Client: The target is a PadR family DNA-binding transcriptional regulator: MEDKILRKLFLGFIQIHVLHHAMEEPIYGSWMLEELRHHGYELSPGSLYPLLHNMENSGLLIKEEKLVGGKIRKYYSATERGAEVLQEARAKAYELFKEIKAP

The starting design is a 93-residue minibinder: GNEELKAEIERLAKRLRRILREVRRKRRKLRENPEIRREVKRYLVYFRIKVNLLFIIFGPYGPEPGQAEALWESIEEARRVARRIEELLRELD

Computed backbone of the complex, before any changes:
């Protein structure tokens, strides 16, 4: 139970990381995998790509396909709704940061 | 504000450095006391949660240039200490 709860929490953190970066500039899957590694997350492409798709379906990201070196590459940017969710998440994160105490 | 968050980061880093010193110095005690190892592991989870919350807080409206870099350097140093503690704990398990 506790491990499952923590896993869900960190998956939520990953989604917020995605929104944060997608607000600054368009992102693509392999770039996001490497960026998440720098933040201590080791996600497989099989986990990240469905996450990005679900975030698009939820209206948080918008996809643009571009031809890069003869291949179609999917870029994601945050929508206005995604920006609103990120701002709400920041307010809640600040509250939680102050409330959580050392064990 | 930002001063409150910086102070909390410094407290986290100080505690982690203290934990690392104790783990290095008292390896036999930690090996023989799984409850102490669990306490250290709980603090590492707490630290990881705090760091992720800081990243969320510092989005496009994060601290000013220069200040953000110093803050993130302090966080990265603390993360390195935390990883070292995790490695040492794995050696004891």

Where do they meet?

Consultant: The binder's third helix lies across a hydrophobic patch that includes target Leu9, Phe10, Phe13, Ala93, Tyr94 and Phe97. Nearby are the target's His17, His20, His39 and Tyr41, and its tail, Ile100 to Pro103. All structures and outcomes here are computed, not measured.

Client: What does p.Leu5Phe do? That leucine, in the binder's first helix, touches target Tyr94 and Phe97.

Consultant: It gives a predicted gain and is carried forward. Phenylalanine meets the same two residues, and its broad ring probably fits their aromatic surfaces better.

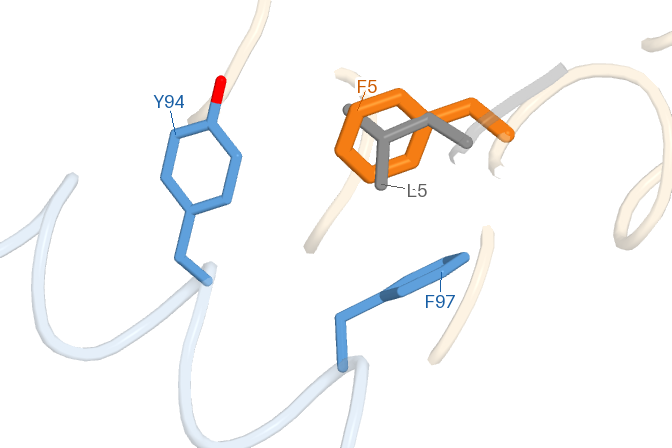
Binder p.Leu5Phe beside target Tyr94 and Phe97, with the old side chain gray, the new one orange and target residues blue. Dashes in these pictures mark polar contacts in a single prediction; some don't hold up in repeat predictions, and the text doesn't count them.

Client: And p.Leu53Ile, in the third helix? The leucine sits among target Phe13, Ala93, Leu96 and Phe97.

Consultant: That is a predicted loss against the best design so far, the parent and benchmark of each candidate. Isoleucine keeps those neighbours, so the contacts don't explain it; branching nearer the backbone may fit less comfortably.

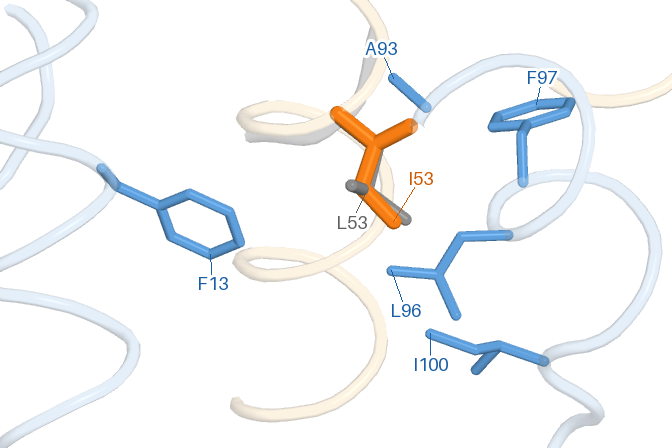
Binder p.Leu53Ile among target Phe13, Ala93, Leu96 and Phe97.

Client: On the same helix, binder Ile49 rests against target Leu9 and Phe10. How does p.Ile49Ala fare?

Consultant: The predicted loss is large. Alanine makes no lasting target contact, and binder Val45, Tyr46 and Arg48 also lose interactions. Isoleucine's bulk seems to seat this whole stretch.

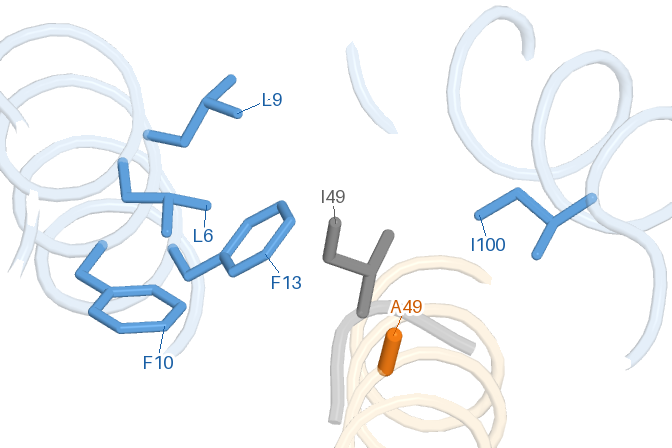
Binder p.Ile49Ala near target Leu6, Leu9 and Phe10.

Client: What about p.Leu54Trp, further along, where leucine touches target Phe97?

Consultant: It brings a predicted loss. Tryptophan only grazes Phe97, although binder Ile57 gains contact there. The larger ring apparently adds little useful surface.

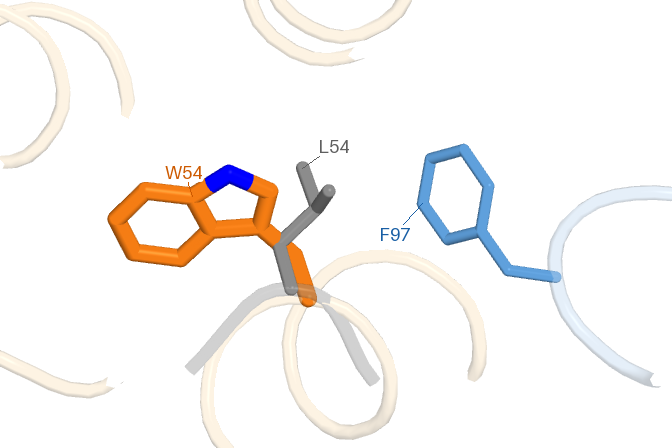
Binder p.Leu54Trp beside target Phe97.

Client: Suppose a candidate combines p.Phe5Leu, p.Arg48Leu and p.Ile57Asp. On the target, the phenylalanine touches Tyr94 and Phe97, the arginine Phe10, and the isoleucine Ala93 and Tyr94.

Consultant: A large predicted loss follows, and the binder cannot be placed reliably. Burying aspartate's charge against a hydrophobic surface is a plausible cause, but undoing the earlier gain or removing the arginine could contribute.

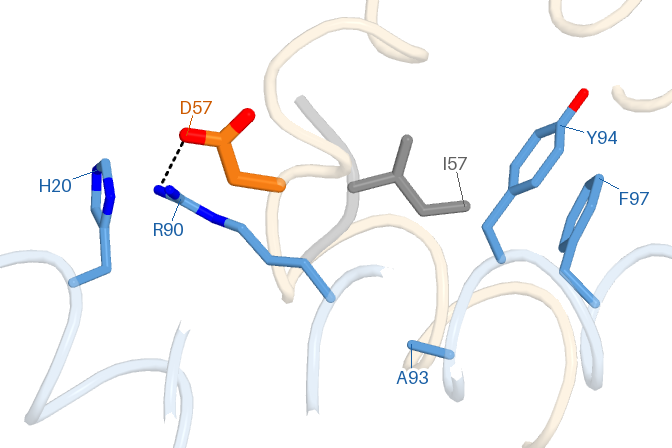
Binder p.Ile57Asp near target Ala93, Tyr94 and Phe97.

Client: Binder Asn52, in the third helix, touches target Phe13 and hydrogen-bonds to target His17 and Tyr41. What comes of p.Asn52Phe?

Consultant: A predicted loss. The ring meets target Leu9 and Phe10 instead, while binder Arg48 and Ile49 lose target Phe10, and binder Leu53 loses target Phe13. It gives up the hydrogen bonds and probably crowds its neighbours too.

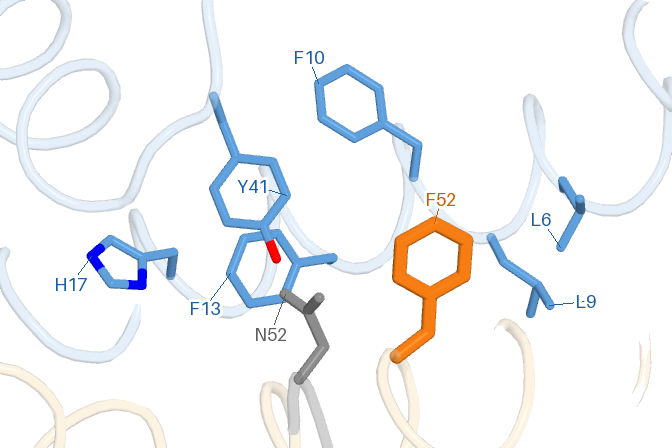
Binder p.Asn52Phe with target Leu9, Phe10, Phe13, His17 and Tyr41.

Client: How about p.Ile56Glu? A helical turn further on, this isoleucine nestles among target Phe13, Ile16, Ala89, Arg90 and Ala93.

Consultant: This candidate shows a large predicted loss. Glutamate retains only Phe13 and Ile16, and binder Phe55 loses target His17 and His20. The mostly nonpolar pocket likely cannot compensate a carboxylate for leaving water.

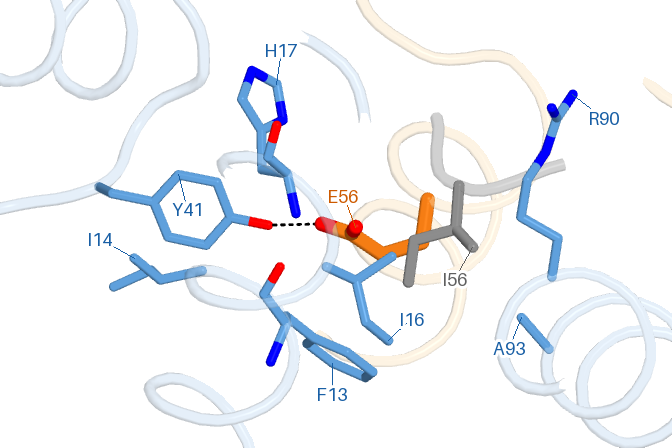
Binder p.Ile56Glu among target Phe13, Ile16, Arg90 and Ala93.

Client: And p.Ile56Leu, in that same pocket?

Consultant: Also a predicted loss, though a smaller one. Leucine reaches target Phe13, Ile16 and Ala93 but misses Ala89 and Arg90, suggesting that shape matters here as well as hydrophobicity.

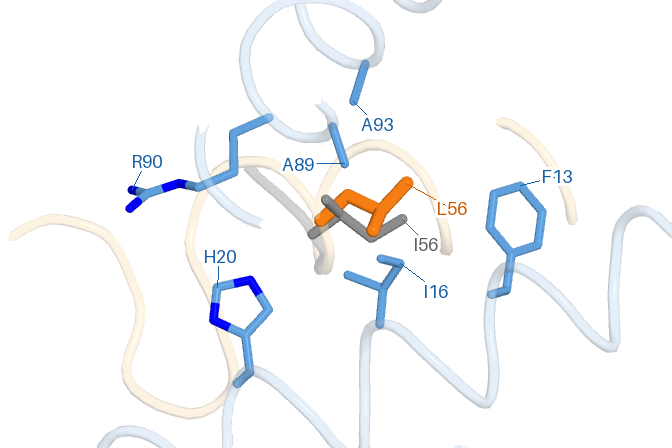
Binder p.Ile56Leu among target Phe13, Ile16, Ala89, Arg90 and Ala93.

Client: Earlier in that helix, binder Tyr46 lies along target Ile100 to Pro103, hydrogen-bonding to the Ala102 backbone. What does p.Tyr46Phe change?

Consultant: The prediction is essentially level, so tyrosine stays. Phenylalanine covers the same residues without the hydrogen bond, which suggests the ring matters more than the hydroxyl.

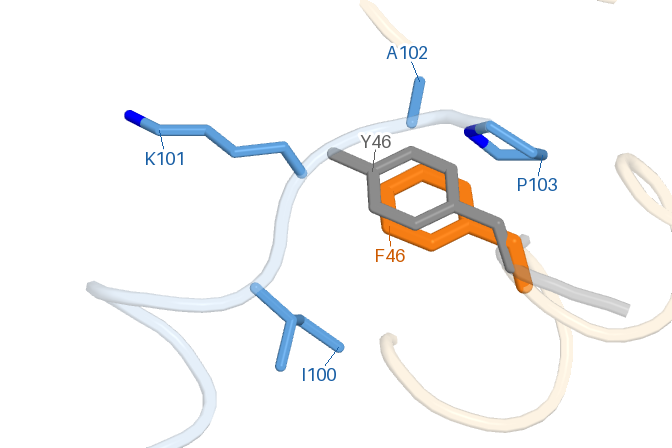
Binder p.Tyr46Phe along target Ile100, Lys101, Ala102 and Pro103.

Client: One turn along, binder Lys50 touches target Phe97 and Ile100 and hydrogen-bonds to the backbone of both. What happens with p.Lys50Asn?

Consultant: There is a large predicted loss. Asparagine touches only Phe97 and makes neither bond. Contacts shift elsewhere, including a new salt bridge from binder Glu8 to target Lys101. Asparagine is probably too short to reach the backbone oxygens that lysine serves.

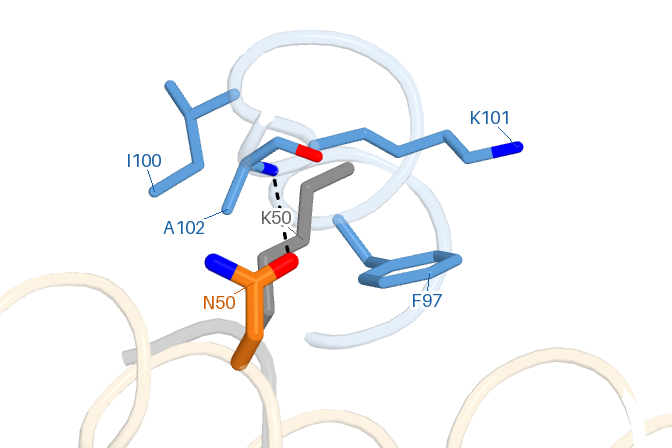
Binder p.Lys50Asn near target Phe97, Ile100 and Lys101.

Client: Take p.Leu54Tyr, p.Phe55His and p.Pro60Ile together. On the target, the leucine touches Phe97, the phenylalanine His17, His20 and His39, and the proline, from the loop after the third helix, His20 and Glu24.

Consultant: Together they yield a predicted gain, and this becomes the best design so far. The tyrosine only brushes Phe97, the histidine keeps just His39, and the isoleucine has no stable partner. However, binder Ile57 regains target Phe97, and binder Tyr61 now meets target His17 and His20. The loop may settle into a better position, but no single substitution can take the credit.

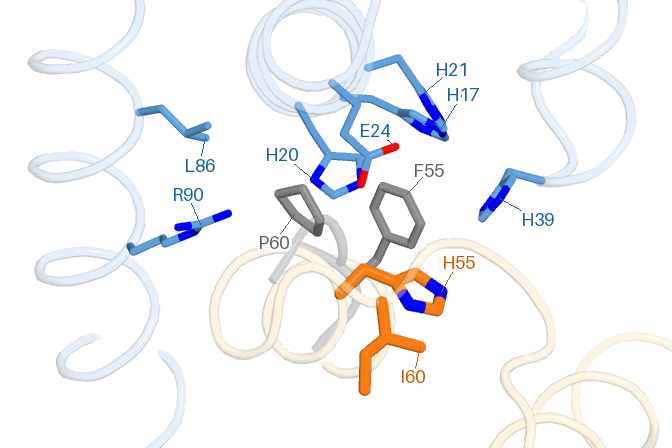
Binder p.Phe55His and p.Pro60Ile near target His17, His20, Glu24 and His39.

Client: What of p.Arg48Lys, where the arginine leans on target Phe10?

Consultant: Neither gain nor loss is predicted, and arginine remains. Lysine also touches Phe10, so either long side chain seems adequate.

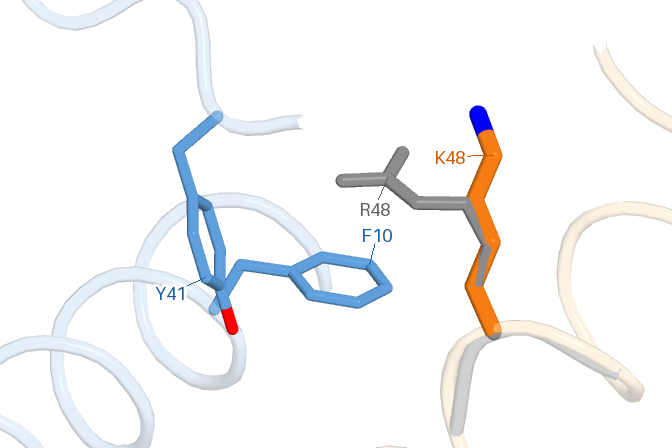
Binder p.Arg48Lys beside target Phe10 and Tyr41.

Client: How does p.Lys50Ala turn out? The lysine still bonds to the backbone of target Phe97 and Ile100.

Consultant: It produces a large predicted loss. Alanine scarcely reaches Phe97, and binder Tyr46 and Tyr61 lose hydrogen bonds too. New bonds appear elsewhere, but apparently cannot replace lysine's hold on the tail.

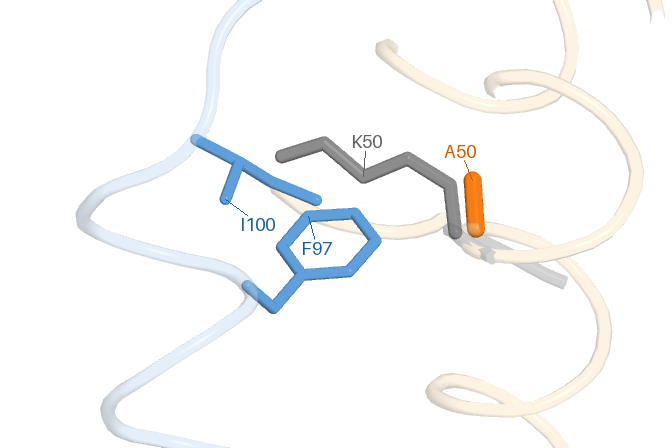
Binder p.Lys50Ala beside target Phe97 and Ile100.

Client: And p.Lys50Asp, starting from those same contacts?

Consultant: Again the predicted loss is large, this time with no dependable model of the complex. A short, negative side chain cannot donate those hydrogen bonds and may repel the backbone oxygens.

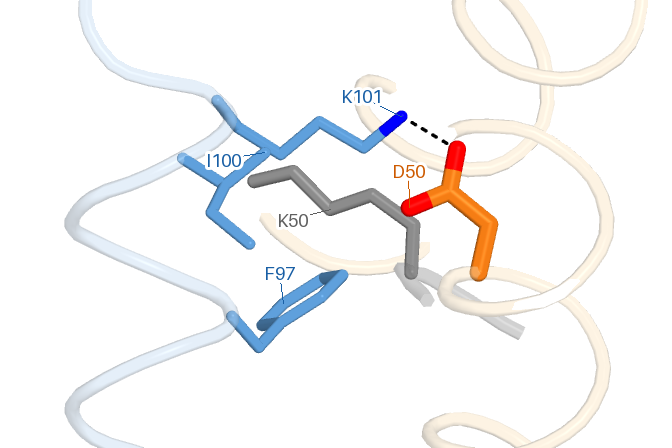
Binder p.Lys50Asp near target Phe97, Ile100 and Lys101.

Client: Another candidate has p.Glu4Lys, p.Ile57Val and p.Tyr61Phe. The glutamate, in the first helix, forms a salt bridge with target Lys98. The isoleucine touches target Ala93, Tyr94 and Phe97, and the tyrosine target His17, His20 and His39.

Consultant: The combination comes out as a large predicted loss. The salt bridge disappears, and valine loses Phe97 while gaining a backbone hydrogen bond to target Arg90. Phenylalanine preserves tyrosine's contacts. The charge reversal and the smaller valine are the likelier causes, though neither is isolated.

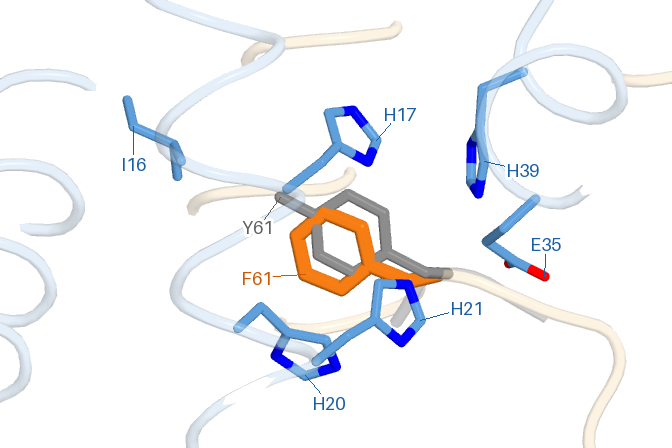
Binder p.Tyr61Phe among target His17, His20 and His39.

Client: What does p.Lys50Trp do, replacing the lysine bonded to target Phe97 and Ile100?

Consultant: It leads to a large predicted loss. Tryptophan touches Phe97 without either backbone bond, and binder Glu4, Phe5 and Glu8 lose contacts. Bulk seems no replacement for a positive hydrogen-bond donor on a long, flexible stalk.

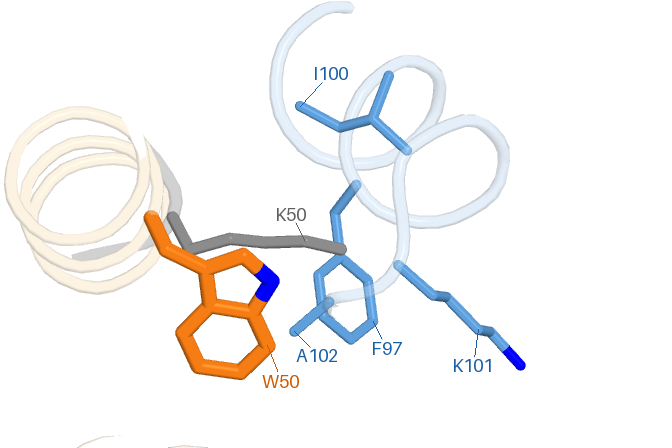
Binder p.Lys50Trp near target Phe97, Ile100, Lys101 and Ala102.

Client: Consider p.Tyr46Ile, p.Ile56Tyr and p.Tyr61Ser. The original residues contact the target's tail, its pocket around Phe13 and Ile16, and its histidine cluster, respectively.

Consultant: That makes a large predicted loss, with no trustworthy binding arrangement. Tyrosine may overfill the pocket while the other substitutions strip aromatic contacts from either side, but their effects cannot be separated.

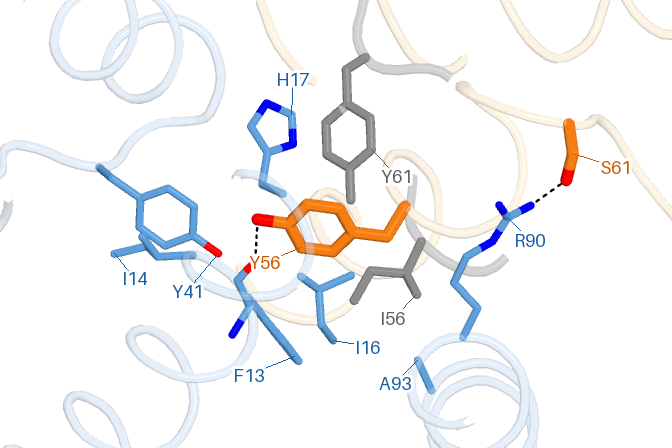
Binder p.Ile56Tyr and p.Tyr61Ser near target Phe13, Ile16, His17 and Arg90.

Client: And p.Asn52Arg? The asparagine now touches target Phe13 and hydrogen-bonds to target Tyr41.

Consultant: The result is a predicted loss. Arginine lies against target Phe10, Phe13 and Tyr41 without that bond, and binder His55 and Tyr61 no longer rest against target His39. As with phenylalanine, a larger residue seems a poor trade for a compact hydrogen-bonding one.

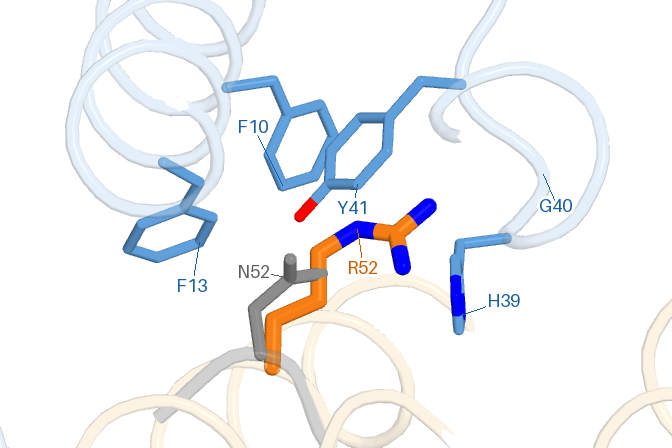
Binder p.Asn52Arg with target Phe10, Phe13, His39 and Tyr41.

Client: Which design is best overall?

Consultant: The one carrying p.Leu5Phe, p.Leu54Tyr, p.Phe55His and p.Pro60Ile, a predicted gain over the start with a confidently modelled interface. Its sequence is: GNEEFKAEIERLAKRLRRILREVRRKRRKLRENPEIRREVKRYLVYFRIKVNLYHIIFGIYGPEPGQAEALWESIEEARRVARRIEELLRELD

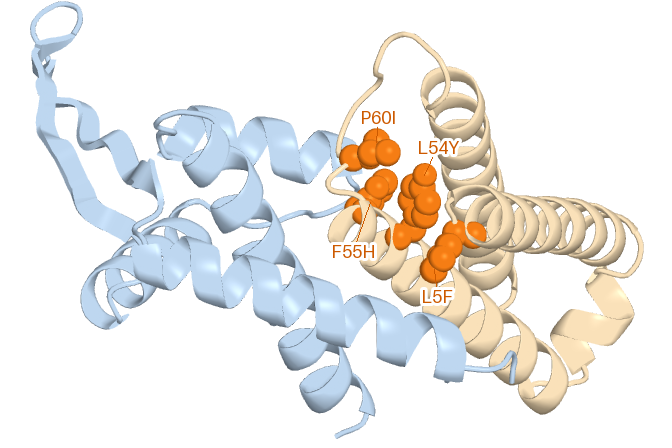
The whole final complex, with the target pale blue, the binder pale orange and side chains that differ from the start as orange spheres.

Client: So what does this target want from a binder?

Consultant: The predictions favor a helix with a closely fitted hydrophobic face, formed by binder Ile49, Leu53, Ile56 and Ile57. Even exchanging leucine and isoleucine at 53 or 56 carries a cost. They also favor specific polar partners: binder Lys50 reaching the target backbone at Phe97 and Ile100, where every replacement tried is a large predicted loss, and compact binder Asn52 bonding to target Tyr41.

Around that core, they favor rings: binder Phe5 against target Tyr94 and Phe97, tyrosine or phenylalanine at binder position 46 along the target's tail, and probably binder Tyr61 among the target's histidines. Binder position 48 accepts arginine or lysine, while Tyr54, His55 and Ile60 are supported only as a set. On the binder, the predictions argue against shrinking Ile49, enlarging Asn52, placing tryptophan at 54, or burying a negative charge at 56 and, less certainly, 57.